How can one binder cover greasy side chains, satisfy exposed backbone groups and accommodate nearby charges all at once? That is the problem posed by this site on HesB, an Fe-S cluster assembly protein from Microbacteriaceae, where a helix lies beside strands and loops. Our binder is a nanobody. All structures and outcomes here are computed predictions, untested by experiment.

Target sequence: MLTISENAATIIKGLVNQIELENDAGLRIGTKPDDAKGLGLAIAPAPNEGDQVVERDGSRVFLDPAAAPELTDKELDALIDGDTFRFSLRTRS

Starting nanobody: EVQLVESGGGLVQAGGSLRLSCAASGSISSSYSVGWYRQAPGKQRVVVASIGSGGGTDYSNSVKGRFTISRDNAKNTVYLQMNSLKPEDTAVYYCWLLGRNGRLYWGQGTQVTVSS

The two are predicted to dock like this:
């Protein structure tokens, strides 16, 4: 199961709260429409039918069904540099 | 730094359609995500539609089937086609962009008013 780092959880909550306050939105990790090997990120208003939902500290991450198997050994992290950051996926093991 | 300018709002009768545009000063193809949120009078902000870095689209349940988000990367423009509009869709609509630098940008908003 994908895990969410403390930094990523904090960042996701902050982003979502800037544009939605009703707590349904989160970060979606999905496959690209024409490339099932490629992954993309989006702020999504709600999980789609069949998505897995992973929560940490009030942050929500939605995994589309095609992406979820590729993420079982991964952690979603945010690399913070001052007032900026980047999302990354890291292998946990 | 990215600037976003929304346009295309206005007054429309229920059942009608509007197309919102959002012009970006930077490349939208290099963003994590772009989308639209709205805020109605006395209501909280809610995300209505988004496009992710992989090109997939997501919609809130309240607009699914009626609204369509799209983008034109060559023009650095995001669109929201709004069909079958309802009075409940009355709000200020803001386009937003989450850059790969981690910054979230949004514009000044465009008013959409749907009369019965």
């Amino acid at each position: 199961m994908l895990t969410i780092s403390e930094n990523a959880a904090t960042i996701i909550k902050g982003l979502v709260n800037q544009i939605e306050l009703e707590n349904d939105a989160g970060l979606r990790i999905g496959t690209k429409p024409d490339d099932a090997k490629g992954l993309g990120l989006a702020i999504a208003p709600a999980p789609n039918e069949g998505d897995q939902v992973v929560e940490r500290d009030g942050s929500r991450v939605f995994l589309d069904p095609a992406a979820a198997p590729e993420l079982t050994d991964k952690e979603l992290d945010a690399l913070i540099d001052g007032d900026t950051f980047r999302f990354s996926l890291r292998t946990r093991s | 730094e990215v600037q976003l300018v929304e346009s295309g709002g206005g007054l429309v009768q229920a059942g009608g359609s509007l197309r919102l545009s959002c012009a970006a000063s930077g490349s939208i193809s290099s963003s994590y995500s772009v989308g639209w949120y709205r805020q109605a009078p006395g209501k909280q902000r809610v995300v209505v539609a988004s496009i992710g870095s992989g090109g997939g689209t997501d919609y809130s349940n309240s607009v699914k089937g009626r609204f369509t988000i799209s983008r034109d990367n060559a023009k650095n423009t995001v669109y929201l086609q709004m069909n079958s509009l309802k009075p409940e869709d009355t709000a200020v609509y803001y386009c937003w962009l989450l850059g790969r630098n981690g910054r979230l940008y949004w514009g000044q908003g465009t008013q959409v008013t749907v009369s019965s």

Numbering runs sequentially along each chain, without an antibody scheme. Every variant is made from the baseline, the best design so far, and compared with it.

## Glycine at 33

What does S33G do to binding strength? Predicted binding weakens. In the binder's CDR1, S33 rests against target A42 and hydrogen-bonds to the backbone of I43. Glycine has no side chain for either job and makes the chain more flexible, which may explain why no reliable pose emerges. We keep serine.

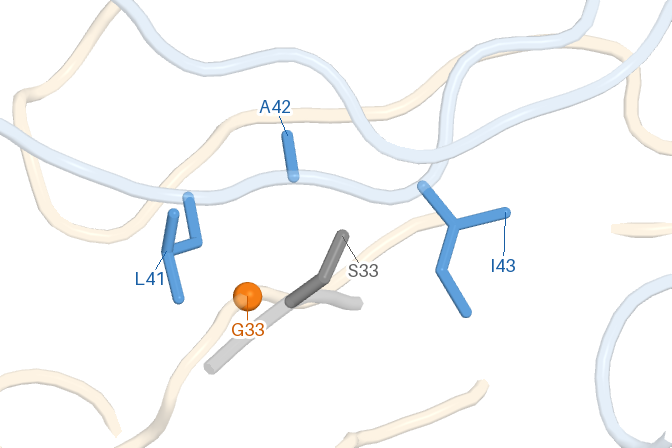
S33G near target L41, A42 and I43, with the old side chain gray, the new one orange and target residues blue, as in all the close-ups. Each close-up shows one of several predicted models, with close polar atoms joined by dashes; the text counts only contacts that most of the models share.

## Positions 33, 54 and 55

Do S33Y, G54A and G55Y improve recognition of the target? No, predicted recognition worsens, and the pose is uncertain. The two CDR2 glycines only graze the target, whereas S33 sits against its strand. A tyrosine may crowd that spot, but three simultaneous changes leave the cause open. The baseline stands.

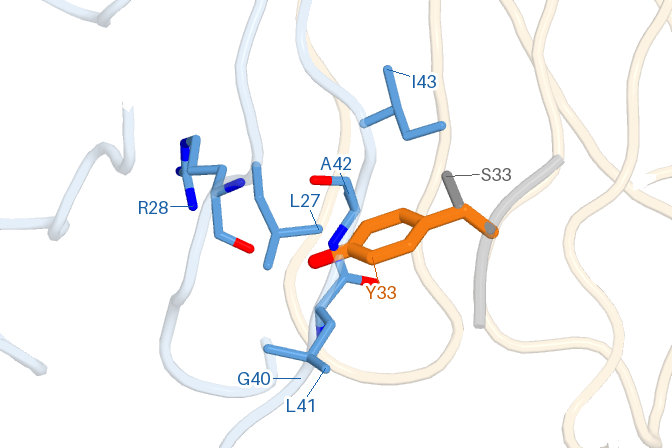
S33Y, laid onto the earlier pose, near target L41, A42 and I43.

## Positions 54 and 59

Are G54D and Y59N likely to hurt the interaction? No, they are predicted to help. Where glycine hardly touched, binder D54 forms a salt bridge with target R28 and packs against G40. CDR2 position 59 brushes target P45 with either side chain. The aspartate is thus the likelier contributor, though untested alone. Both changes enter the baseline.

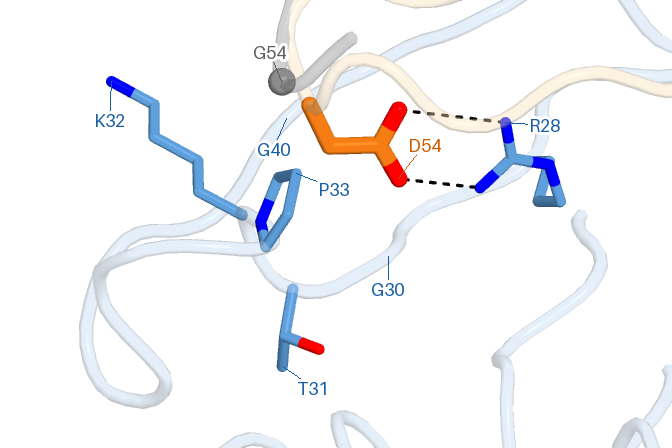
G54D beside target R28, G30, K32 and G40.

## Two CDR2 serines

Is the effect of S50V and S53H on affinity positive, negative or null? Strongly negative, by prediction. Binder S50 hydrogen-bonds to the backbone of target I43, and S53 bonds to that of L41 through both its side chain and its backbone. Valine has no hydroxyl and histidine needs more room, so either could explain the loss of a dependable pose. Both serines stay.

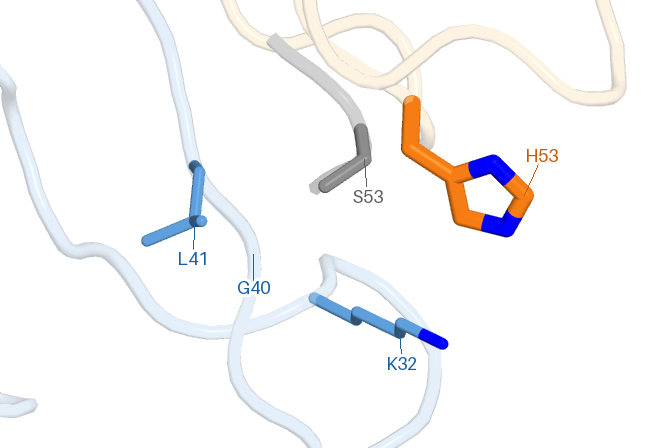
S53H, laid onto the earlier pose, near target K32, G40 and L41.

## Serine at 58

How does D58S affect binding strength? Predicted binding strengthens. This CDR2 position gives up its salt bridge with target R28 and its packing on R28 and A44, but keeps P45 and the hydrogen bond to N48. The backbone of binder T57 now bonds to N48 too. Perhaps the smaller, neutral residue lets the loop settle better; an exposed salt bridge often repays little of the cost of shedding water. We carry S58 forward.

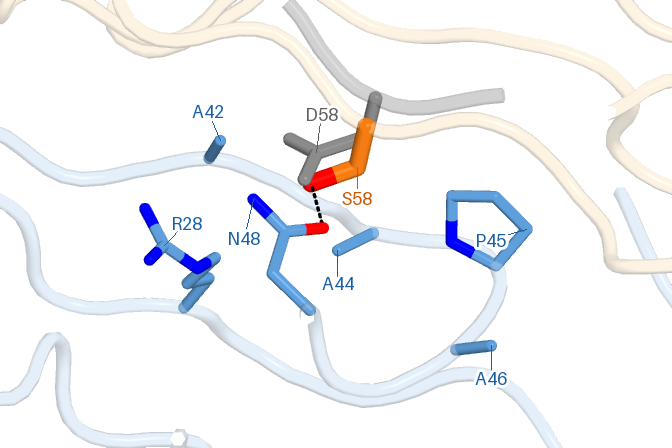
D58S among target R28, A44, P45 and N48.

## Positions 57 and 100

Do T57S and R100N give better recognition? No, it is predicted to worsen. Binder position 57 keeps its backbone bond to target N48, and position 100, in CDR3, still only skims F85 and R86. Elsewhere some contacts appear, while binder Y37 loses target I19 and binder S60 loses P45. The local contacts offer no clear explanation, and neither change is kept.

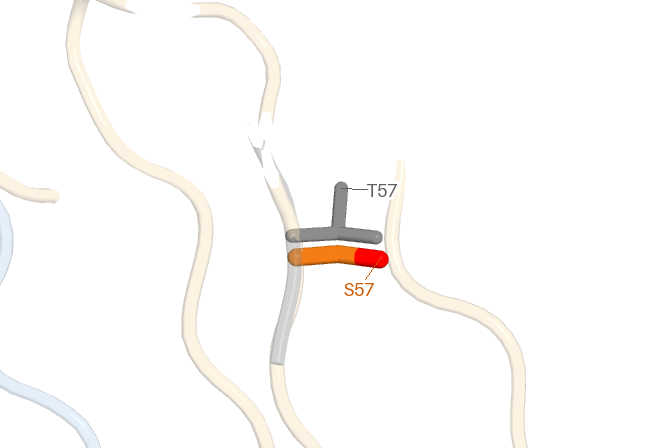
T57S, with no target residue close enough to draw.

## Positions 53 and 102

Would S53D and G102F harm the interaction? Yes, the predicted harm is large. In CDR3, F102 gains packing on target F85 and F87, but D53 loses serine's hydrogen bonds to the L41 backbone, and binder Y32 loses hold of F87. Aspartate cannot donate a hydrogen bond as serine does, and the new ring may displace Y32. Either could be responsible; we discard both.

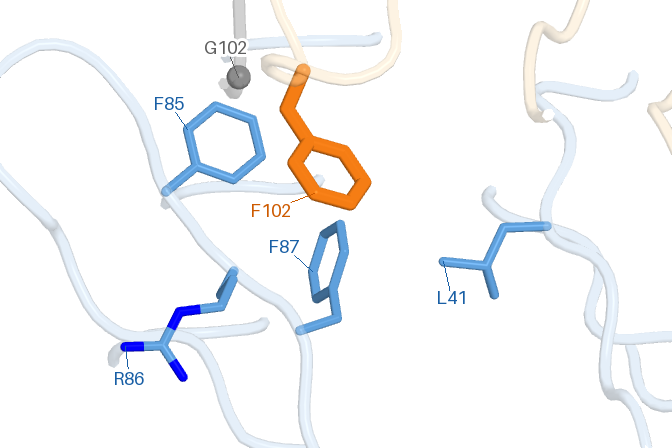
G102F near target L41, F85 and F87.

## Positions 54, 100 and 102

Which way do D54Y, R100N and G102I move affinity? Upward, in the prediction. Binder D54 has been lying against target G30, T31, K32 and G40. Tyrosine extends the packing to L41 and A42 and hydrogen-bonds to R28, a plausible fit for a flat ring with a polar tip.

In CDR3, I102 packs on target D83 and F85 where glycine scarcely reached, and its backbone bonds to Q18 and D83. Binder N100 takes over from N101 the backbone bond to F85. We cannot divide the credit, and all three join the baseline.

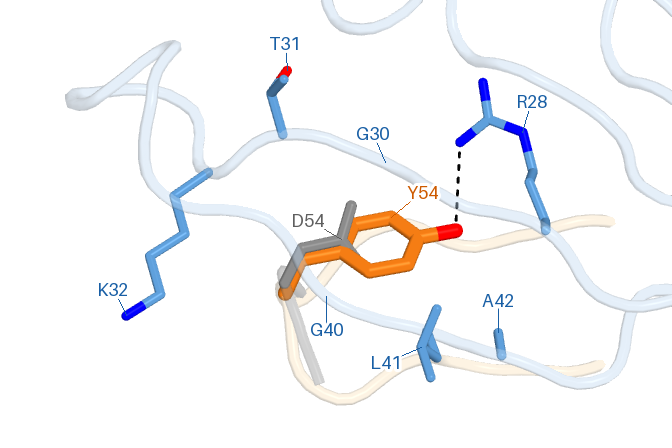
D54Y against target R28, G30, T31, G40, L41 and A42.

## Positions 32, 52 and 58

What happens to binding strength with Y32W, G52E and S58Q? It falls sharply in the prediction, with no trustworthy pose. Binder Y32 packs on target L41, F85 and F87; G52 lies just off L41 and A42; S58 fits against A44 and P45. Every replacement is larger, so crowding is plausible, though we cannot say where. None is retained.

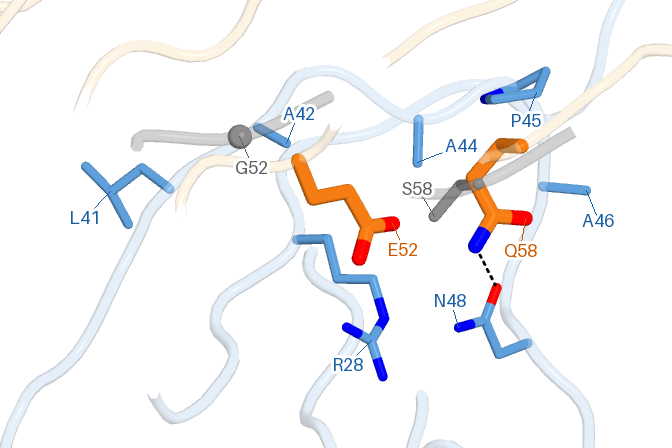
S58Q and G52E near target L41, A42, A44, P45 and N48.

## Positions 51 and 58

Do I51V and S58F improve recognition? No, predicted recognition is much worse, and the binder finds no convincing placement. In CDR2, I51 makes only glancing contact with target A42. Phenylalanine at 58 adds bulk and removes the hydroxyl that bonds to target N48, making it the stronger suspect, although valine could disturb the binder's own packing. The baseline holds.

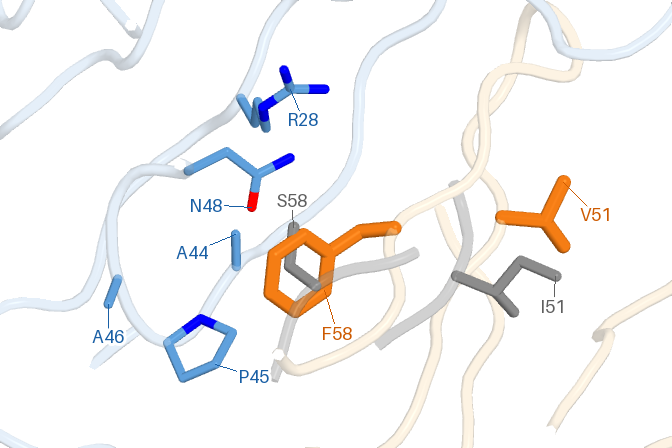
S58F and I51V, with target A44, P45 and N48.

## Leucine at 32

Is Y32L likely to hurt the interaction? Yes, and severely, according to the prediction, which yields no reliable pose. Besides packing on target L41, F85 and F87, this CDR1 tyrosine hydrogen-bonds to the F87 backbone. Leucine is hydrophobic but lacks the ring's shape, reach and hydroxyl. Greasiness alone appears insufficient, so Y32 stays.

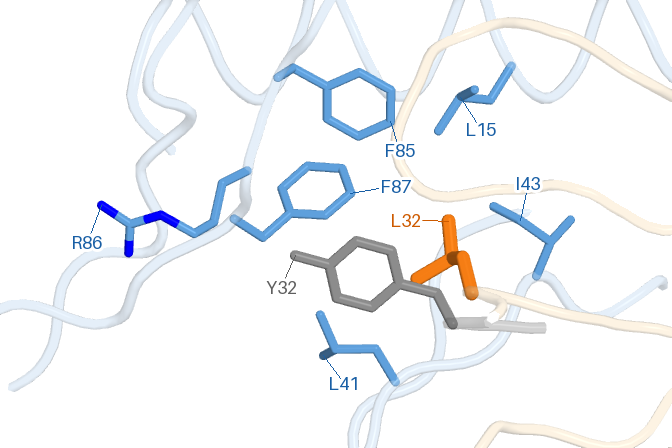
Y32L near target L41, F85 and F87.

## Positions 59, 98 and 103

Is the effect of N59Y, L98M and R103K positive, negative or null? Predicted affinity improves. In CDR3, M98 keeps leucine's contacts with target L15 and I43 and trades F85 for A42; its flexible chain may suit the space between helix and strand. Binder positions 59 and 103 remain peripheral.

Binder I102 gains target L15, while Y32 loses F85 and F87, so those particular tyrosine contacts seem dispensable here. No single change is isolated, and all three go forward.

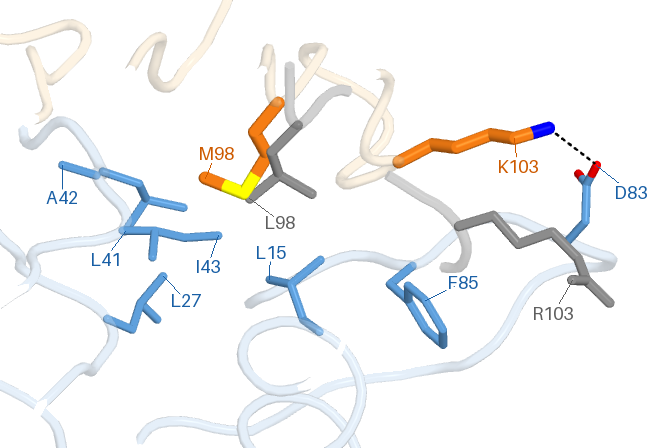
L98M and R103K, with target L15, A42, I43 and D83.

## Positions 31 and 57

What is the impact of S31A and T57S on binding strength? Predicted strength is essentially unchanged. Position 31, in CDR1, has no lasting target contact either way, and 57 bonds to target N48 through its backbone, which serine preserves. We keep the baseline.

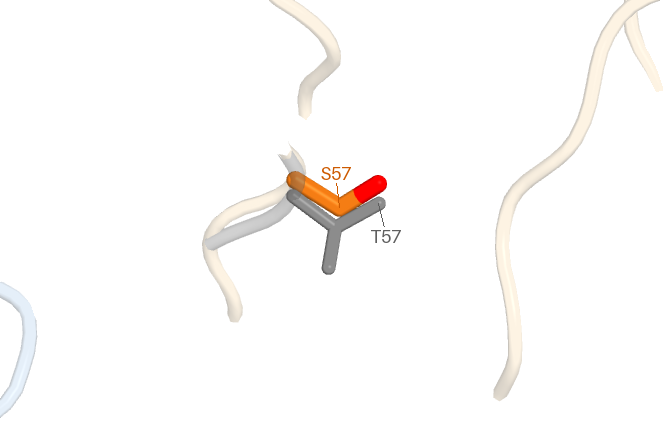
T57S, with no target residue within drawing range.

## Positions 33, 54 and 104

Do S33F, Y54Q and L104F confer better recognition? No, it is predicted to be far poorer, and the pose shifts. Binder F33 reaches target L27, L41 and F87 but loses the hydrogen bond to I43. Q54 gives up tyrosine's broad packing and R28 bond, leaving a backbone bond to target K32. In CDR3, F104 holds target Q18 and I19 but loses L15 and I43. New contacts apparently cannot repay the disrupted fit, and all three changes are dropped.

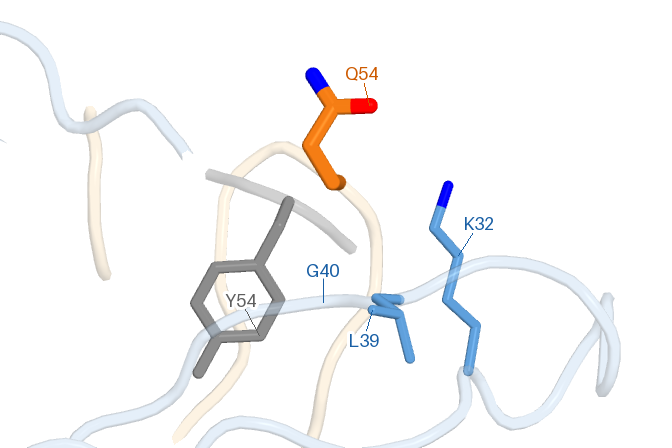
Y54Q, with the old binder laid onto the new pose, near target K32, L39 and G40.

## Leucine at 99

Should we expect G99L to hurt? Yes, the predicted loss is large. Neither residue steadily touches the target, so direct contacts do not explain it. Glycine permits backbone angles that leucine resists, and CDR3 may need them; binder L104 does lose target I19. G99 remains.

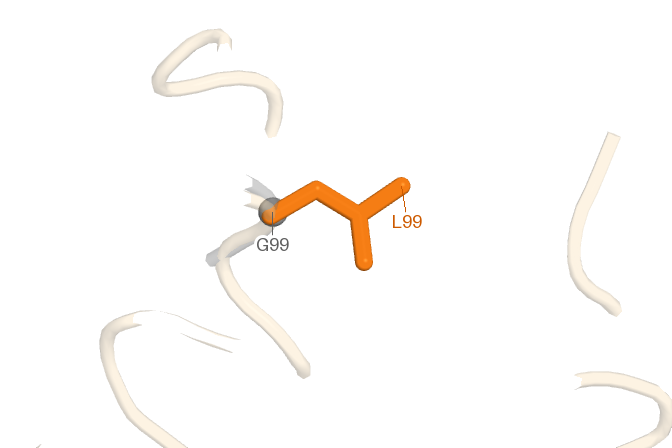
G99L, with no target residue near enough to show.

## Positions 101 and 102

How does affinity respond to N101M and I102S? Negatively, in the prediction. Binder position 101 touches target T84 either way. S102 retains target F85 but loses isoleucine's packing on L15 and F87, and binder L104 loses I19. Reduced hydrophobic cover is the likely reason, though the changes are not separated. We adopt neither.

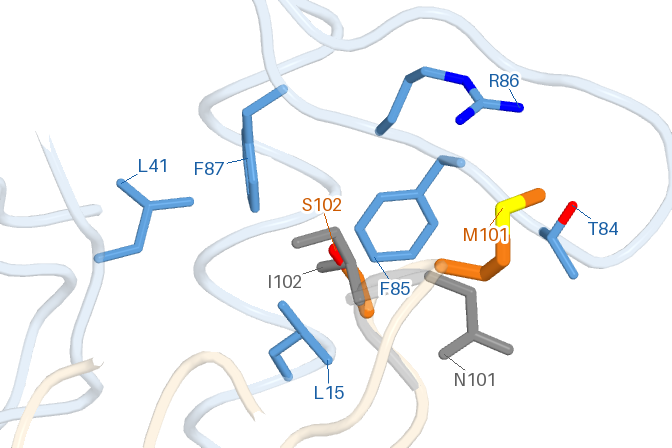
I102S and N101M near target L15, T84, F85 and F87.

## Positions 52 and 98

What do G52P and M98I do to binding strength? Predicted strength drops steeply, and the pose becomes uncertain. Proline restricts the binder's backbone right beside S53, which bonds to target L41. Isoleucine branches closer to the backbone than methionine or leucine and may fit poorly against target L15 and I43. Either could be the cause, and the baseline stands.

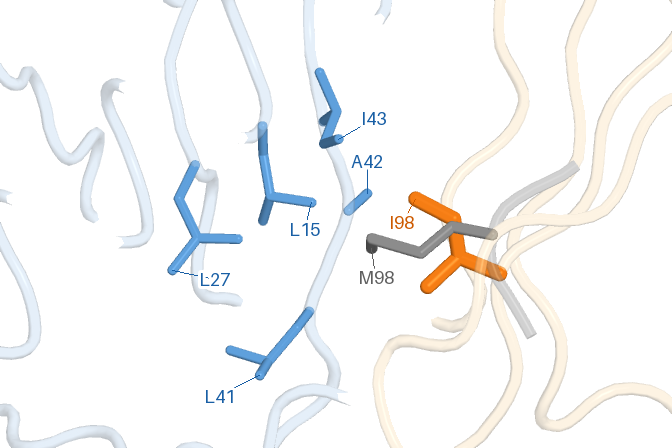
M98I among target L15, A42 and I43.

## Serine at 57

Does T57S alone improve recognition? No, predicted recognition stays about the same. The backbone bond to target N48 survives, so threonine's methyl group seems unimportant. This points toward R100N in their earlier pairing, although that involved a different baseline, and N100 later arrived in an improved variant. We keep T57.

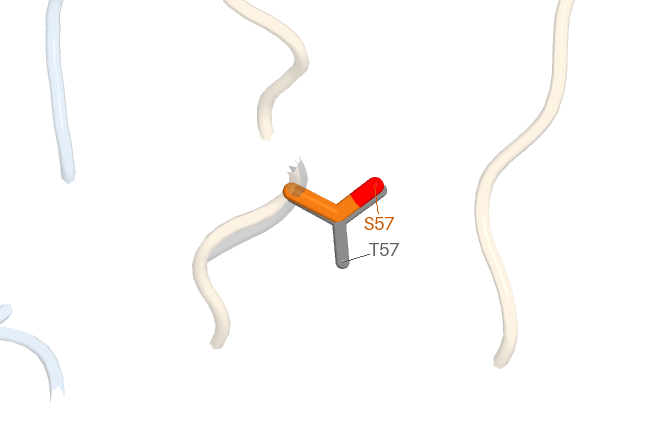
T57S, again with no target residue close enough to draw.

## Positions 33, 53 and 104

Are S33R, S53I and L104R likely to damage the interaction? Yes, heavy damage is predicted, with no credible pose. Both binder serines lose the hydroxyls that bond to the target's backbone, and arginine at 104 brings charge to where leucine packs on target L15, I19 and I43. Any of these might suffice, and none is kept.

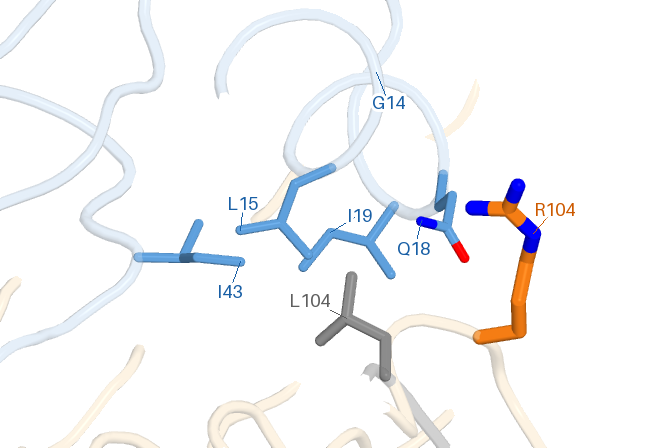
L104R, laid onto the earlier pose, near target L15, Q18, I19 and I43.

## What does this target want?

The best design is the baseline reached with N59Y, L98M and R103K. It differs from the start by G54Y, D58S, L98M, R100N, G102I and R103K, and is predicted to bind far better, with a confidently modelled interface.

Final nanobody: EVQLVESGGGLVQAGGSLRLSCAASGSISSSYSVGWYRQAPGKQRVVVASIGSYGGTSYSNSVKGRFTISRDNAKNTVYLQMNSLKPEDTAVYYCWLMGNNIKLYWGQGTQVTVSS

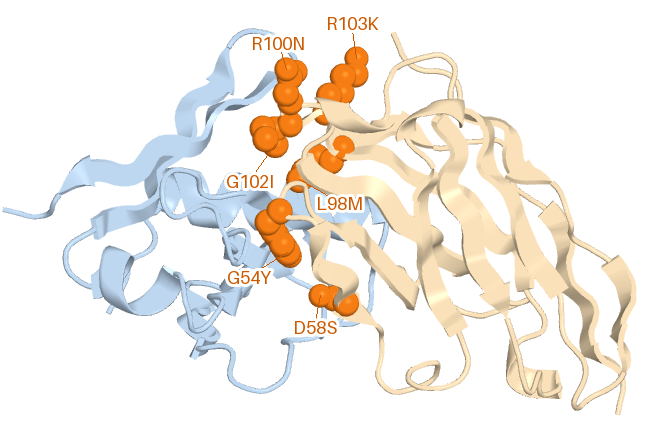
The final complex, with the target pale blue, the binder pale orange and side chains that differ from the start as orange spheres.

Along the target strand from L41 to I43, the predictions favor small hydrogen-bonding side chains: serines at binder 33, 50 and 53, with glycine at 52. They also favor serine at 58 beside target P45 and N48, and tyrosines at 32, against target L41, and 54, reaching R28.

Over target L15, I19, I43, F85 and F87, they favor fitted hydrophobic cover from binder W96, M98, I102 and L104, with G99 retained in the loop. Framework residues Y37, Q44 to V47 and W106 contact the target's helix and the following loop, though no variant changes them.

Binder 31 and 57 appear tolerant of conservative changes. What the predictions discourage is bulk along the strand, loss of its backbone hydrogen bonds, and polar or charged residues in the hydrophobic patch, bearing in mind that much of this evidence comes from combined changes.